The binder covered a partly helical surface of acyl carrier protein from Enterobacteriaceae, where exposed hydrophobic side chains lay among acidic and polar ones, bordered by loops. The starting design was a nanobody of 117 residues, numbered here sequentially rather than by an antibody scheme. All structures and effects described came from computational prediction and may not reflect real binding.

Target sequence: MNTLKNILNDVFGISLSDIKDSSTLEELGLDSISIIEYQIETERAFNLKQGSLSFTNQDNFTSIMGKIKGVKNE

Starting nanobody: EVQLVESGGGLVQPGGSLRLSCAASGGPLSSGNVGWFRQAPGKEREFVAAIFFRYGYLAYADSVKGRFTISADNSKNTAYLQMNSLKPEDTAVYYCAKSTGINQYDWGQGTLVTVSS

Modelled complex:
Amino acid sequence: MNTLKNILNDVFGISLSDIKDSSTLEELGLDSISIIEYQIETERAFNLKQGSLSFTNQDNFTSIMGKIKGVKNE
Amino acid sequence: EVQLVESGGGLVQPGGSLRLSCAASGGPLSSGNVGWFRQAPGKEREFVAAIFFRYGYLAYADSVKGRFTISADNSKNTAYLQMNSLKPEDTAVYYCAKSTGINQYDWGQGTLVTVSS
């Protein structure tokens, strides 16, 4: 999803050309605090309740999209 | 550069409580994210808790959720970690950190917490 990649570029300065769909958050260089920032920005972008997602350093865009769908369907 | 000084560590029995302080000077704590990390001997430093001032959000590691509470008093430029229901597994040097950029931090020197009967 372009929204997820745009947040990484806008907030963390990660080049869109460096982002693969299979890249984990750890591989993109996010640490524990940056991952939580990314989670909060993602929750806001998808109009989710703050704290409703649970990102880990092993998440990639496929797993993140699954988590977003899971929260929206509940 | 913000200088951080942790205090409040010590020896406590299992089930006990401690309150750690992180006093900052040289700049406001609220200009970035503030967190607590810990490192047991022979282990990697691990995340404990953080305040995200921009979002009004508090985050905790699963291992401490429900037992630890992070807070801050911006008028004193100080962050706190209230640690309740302490377990031997919580034994570590606790570090305060303030973000200065993407994955960049100013770190304190640490305060030792020992939980032992």

Each candidate was built on, and compared with, the best design so far, called the baseline. Substitutions always refer to the nanobody.

The first candidate combined A50P and F52Y in CDR2. Ala50 had rested against target Ile33, and Phe52 against target Ile33, Ile36 and Glu37. The baseline was predicted to remain much the better binder. No reliable pose emerged, but proline may have strained the backbone, or the added hydroxyl may have suited the isoleucines poorly.

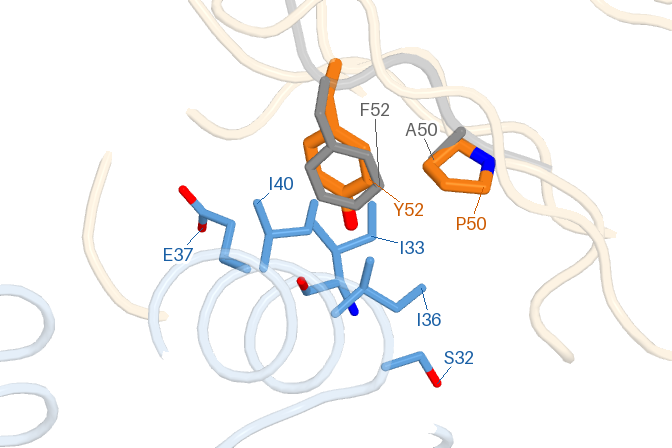
A50P and F52Y overlaid on the earlier pose near target Ile33, Ile36 and Glu37, with old side chains gray, new ones orange and target residues blue. The close-ups each come from a single predicted structure, whose polar contacts are dashed; some don't hold up in repeat predictions, and the text doesn't count them.

Next came F52W and R54Q, changing the same phenylalanine and a CDR2 arginine that had formed a salt bridge with target Glu41. The nanobody ended up binding worse in the model and could not be placed with confidence. Tryptophan might have been too bulky, and glutamine lacked the charge for a salt bridge.

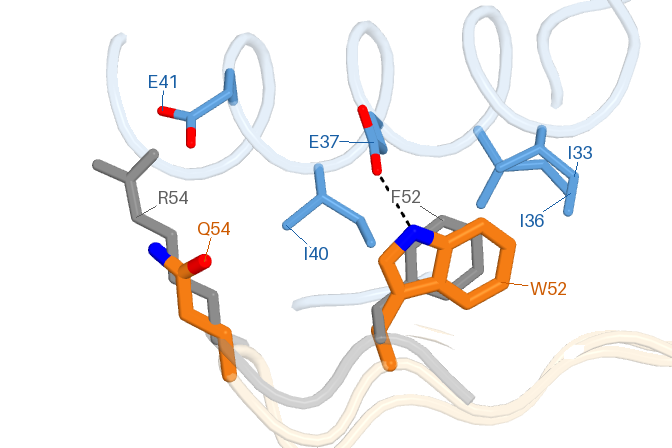
F52W and R54Q beside target Ile33, Ile36, Glu37 and Glu41.

F52V was then paired with Y55D. Tyr55, also in CDR2, had lain across target Glu37, Ile40, Glu41 and Arg44, hydrogen bonding to Glu41. This candidate was predicted to underperform the baseline, and its pose was uncertain. Removing two rings probably cost packing, while aspartate may have been repelled by the glutamates.

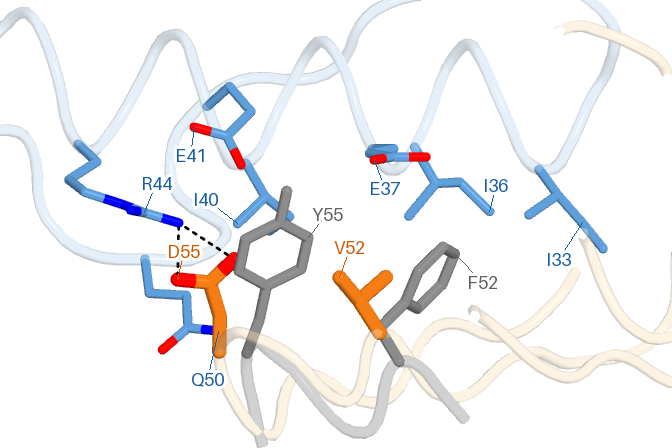
F52V and Y55D with target Ile36, Glu37, Ile40 and Glu41.

R54K and N103R altered the partner of target Glu41 and a CDR3 asparagine that had hydrogen bonded to target Ser34 and the Gly29 backbone. The variant was a stronger predicted binder and became the baseline. Lys54 kept the salt bridge. Arg103 gave up Ser34 but kept the backbone bond and packed against Gly29, while Tyr55 gained a hydrogen bond to target Glu37. Extra positive charge plausibly suited this acidic surface, though neither substitution was tested alone.

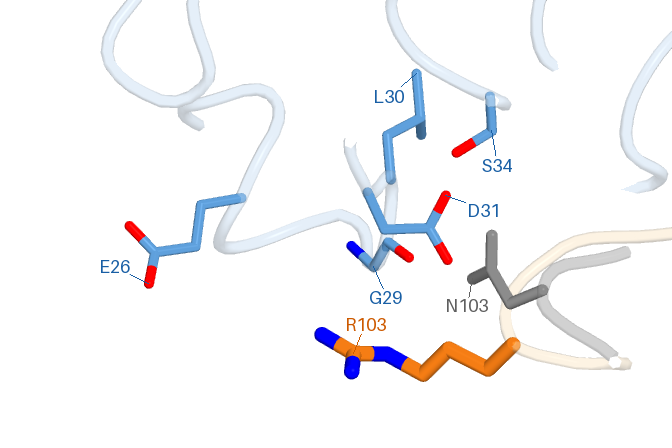
N103R near target Gly29, Asp31 and Ser34.

The following candidate carried S30N and Y57V. Ser30 in CDR1 had made no lasting contact, whereas Tyr57 in CDR2 had touched target Ile36, Ile40 and Gln50. Together they tightened modelled binding, and both were carried forward. Asn30 stayed free of the target, Val57 retained Ile40 and Gln50, and Tyr55 gained a backbone hydrogen bond with target Arg44. A smaller neighbor may have let Tyr55 settle, but the contacts did not clearly explain the gain.

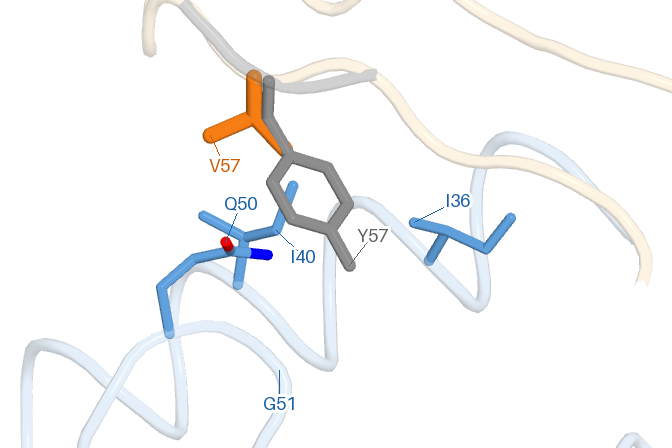
Y57V beside target Ile36, Ile40 and Gln50.

S99Q and G101R both fell in CDR3, where Ser99 had packed against target Ile33 and Gly101 had no regular partner. The candidate was expected to match the baseline, which stayed in place. Gln99 kept Ile33 and added a hydrogen bond to target Ser34, while Arg101 found no steady contact. An extra bond and an extra charge thus brought no evident net benefit.

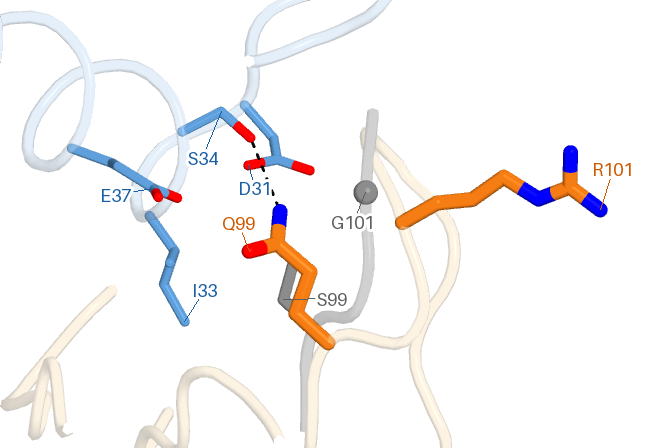
S99Q and G101R near target Asp31, Ile33 and Ser34.

S99Q returned with I102V, shortening a CDR3 residue that had touched target Phe12, Gly29 and Leu30. Predicted binding ended up worse. Gln99 again bonded to Ser34, though it left Ile33, and Val102 reached only Phe12. Valine was probably too short to span this hydrophobic patch.

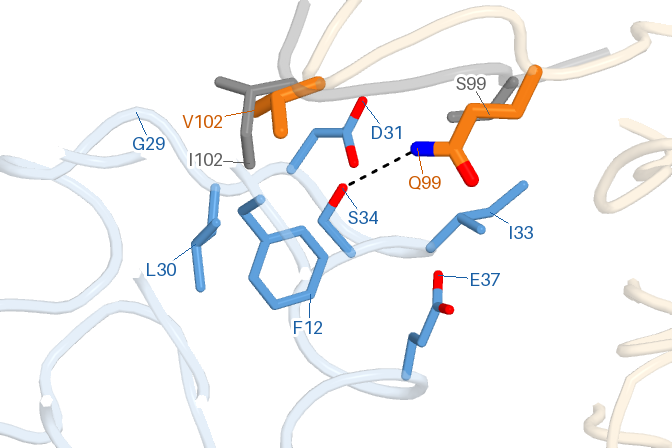
S99Q and I102V with target Phe12, Gly29, Leu30 and Ser34.

G35D and Y55L followed. Gly35 in CDR1 had just grazed target Ile33, while Tyr55 had hydrogen bonded to target Glu37, Glu41 and Arg44 and packed on Ile40. The pair fell far short of the baseline in the prediction and gave no dependable pose. Leucine lacked both ring and hydroxyl, and aspartate may have buried a charge beside Ile33.

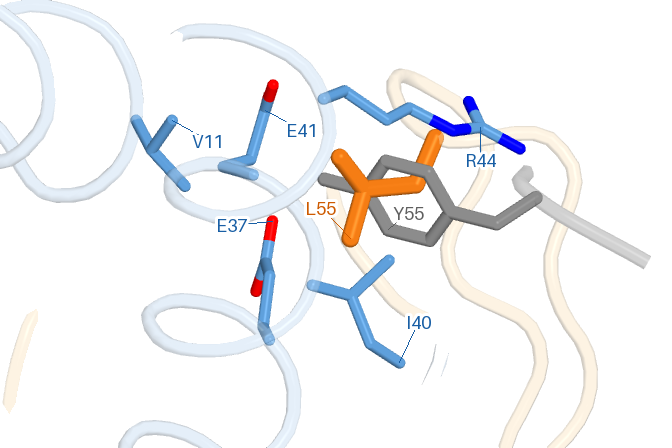
Y55L facing target Glu37, Ile40, Glu41 and Arg44.

S99Q was next combined with I102L, again replacing the serine on target Ile33 and the isoleucine on target Phe12, Gly29 and Leu30. This variant was computed to be a stronger binder and became the baseline. Gln99 bonded to target Ser34, and Leu102 kept all of isoleucine's partners while adding target Ile14. Because the valine candidate differed only at position 102, leucine was clearly preferred to valine, probably for its longer reach.

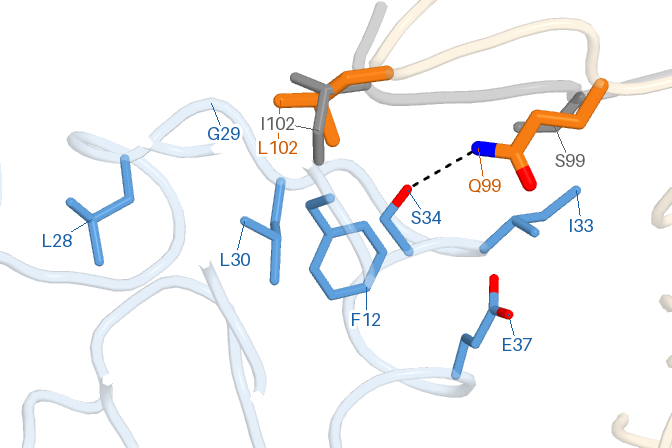
S99Q and I102L near target Phe12, Gly29, Leu30 and Ser34.

N33H and V57L enlarged two residues. Asn33 in CDR1 had packed on target Ile33 and hydrogen bonded to target Glu37, and Val57 had touched target Ile40 and Gln50. The substitutions loosened predicted binding. Those contacts all survived, and His33 added packing on Glu37, so the contacts left the loss unexplained.

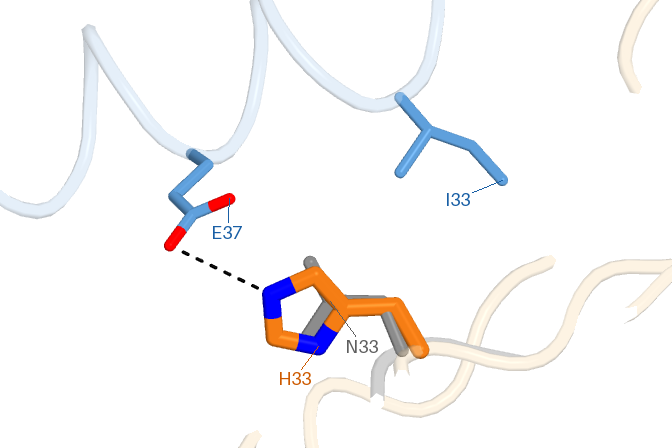
N33H beside target Ile33 and Glu37.

Y55T and V57R replaced the tyrosine bonded to target Glu37 and Glu41 and the valine on target Ile40 and Gln50. The baseline was expected to be the far better binder. Thr55 only brushed Glu41, and Arg57 kept Ile40 but sat close to target Arg44. Lost ring packing and repulsion between like charges were both plausible causes.

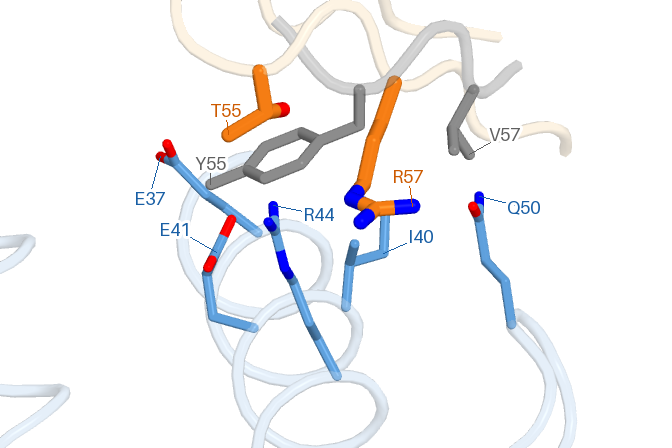
Y55T and V57R with target Glu37, Ile40, Glu41 and Arg44.

F52T was tried with Y105N. Phe52 by then touched target Ile33, Ile36, Glu37 and Ile40, while Tyr105 in CDR3 packed on target Asp31 and Ile33 and hydrogen bonded to Asp31. The nanobody ended up binding far worse in the model. Thr52 scarcely reached Ile36 and Ile40, and Asn105 kept only the hydrogen bond, suggesting that small polar groups could not replace the rings' packing.

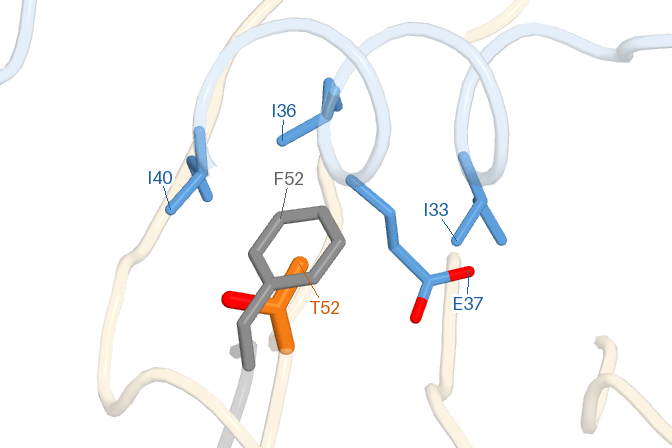
F52T near target Ile33, Ile36, Glu37 and Ile40.

Y55W and Y105M exchanged the two tyrosines that had bonded to target Glu37 and Glu41 and to target Asp31, respectively. The candidate was predicted to underperform the baseline by a wide margin, with no trustworthy pose. Both replacements were sizeable but lacked a hydroxyl, so bulk alone seemed insufficient.

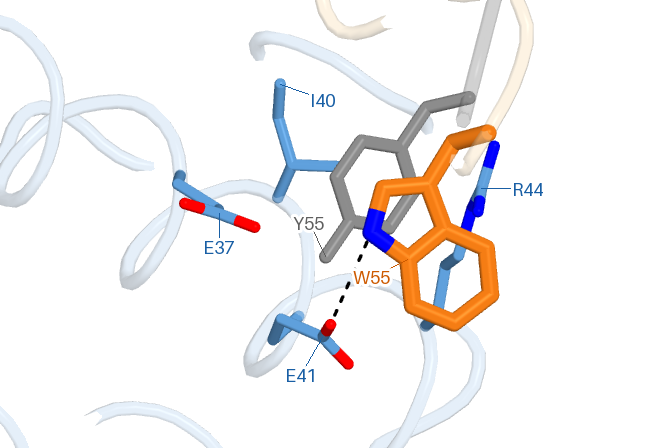
Y55W beside target Glu37, Ile40, Glu41 and Arg44.

V57Y and R103N restored two starting residues. Val57 had touched target Ile40 and Gln50, and Arg103 had packed on target Gly29 and Asp31 while bonding to the Gly29 backbone. The variant was a weaker predicted binder. Tyr57 regained target Ile36 and Asn103 bonded to the backbones of Gly29 and Asp31, but Phe52 lost target Ile40. Crowding in CDR2 or the missing positive charge may have outweighed the added contacts.

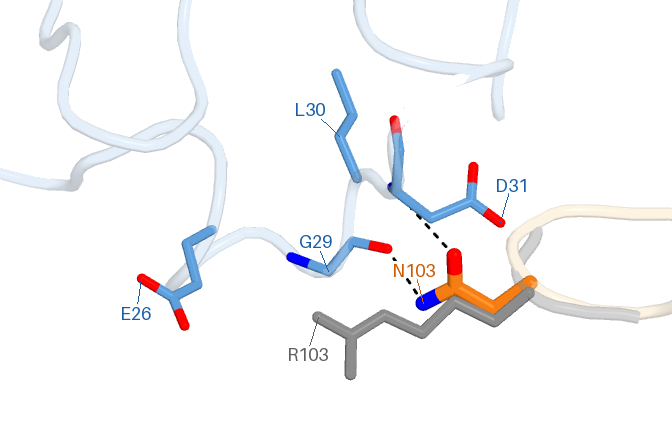
R103N near target Gly29, Leu30 and Asp31.

Y55F and Q99I removed polar groups that had hydrogen bonded to target Glu37 and Glu41 and to target Ser34, respectively. They sharply loosened modelled binding. Phe55 still packed on target Ile40, Glu41 and Arg44 but bonded to neither glutamate, and Ile99 traded Ser34 for target Ile33. The baseline had once matched a Gln99 variant without having that glutamine, which made the tyrosine hydroxyl the likelier loss, though this was not isolated.

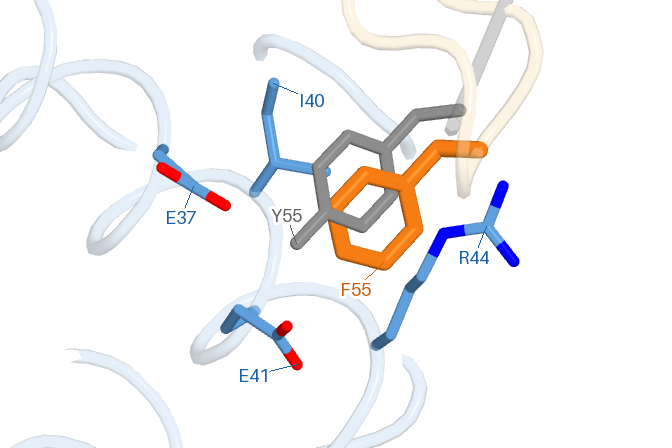
Y55F facing target Glu37, Ile40, Glu41 and Arg44.

L102I and Y105L changed the leucine spanning target Phe12, Ile14, Gly29 and Leu30 and the tyrosine on target Asp31 and Ile33. The baseline was predicted to bind far better. Ile102 touched only Phe12, and Leu105 only Asp31, without a hydrogen bond. Several other nanobody residues also lost target Ile33, suggesting a wider shift in packing.

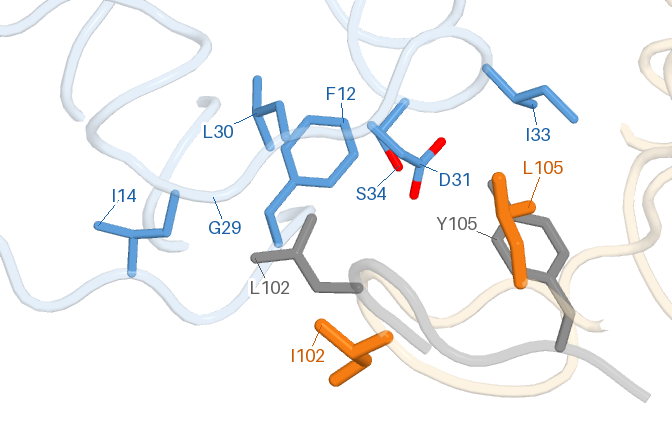
L102I and Y105L with target Phe12, Ile14, Leu30, Asp31 and Ile33.

The best design overall therefore carried S30N, R54K, Y57V, S99Q, I102L and N103R. It was predicted to bind far better than the starting nanobody, with a confidently modelled interface.

Final nanobody: EVQLVESGGGLVQPGGSLRLSCAASGGPLNSGNVGWFRQAPGKEREFVAAIFFKYGVLAYADSVKGRFTISADNSKNTAYLQMNSLKPEDTAVYYCAKQTGLRQYDWGQGTLVTVSS

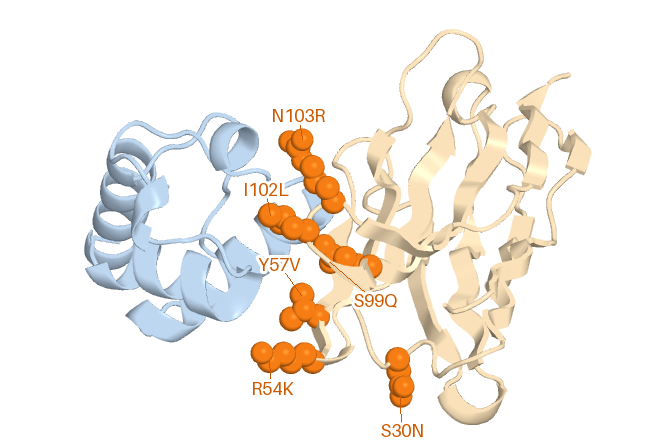
The final complex, with the target pale blue, the nanobody pale orange and side chains that differ from the start as orange spheres.

Taken together, the predictions favored a binder that covered the target's Ile33, Ile36 and Ile40 with hydrophobic side chains, chiefly Phe52 supported by Phe37, Phe47, Ala50 and Ala59, with a compact valine at 57. They favored leucine at 102 for the target's Phe12, Ile14 and Leu30 patch. At the acidic edges they favored tyrosines that both packed and hydrogen bonded, Tyr55 for target Glu37 and Glu41 and Tyr105 for target Asp31, along with positive side chains at 54 and 103. Asn33 and Gln99 supplied polar partners for target Glu37 and Ser34. Although the substitutions came in pairs, the predictions argued against replacing Phe52 or either tyrosine, shortening residue 102, putting negative charge near the target's glutamates, or placing positive charge beside its Arg44.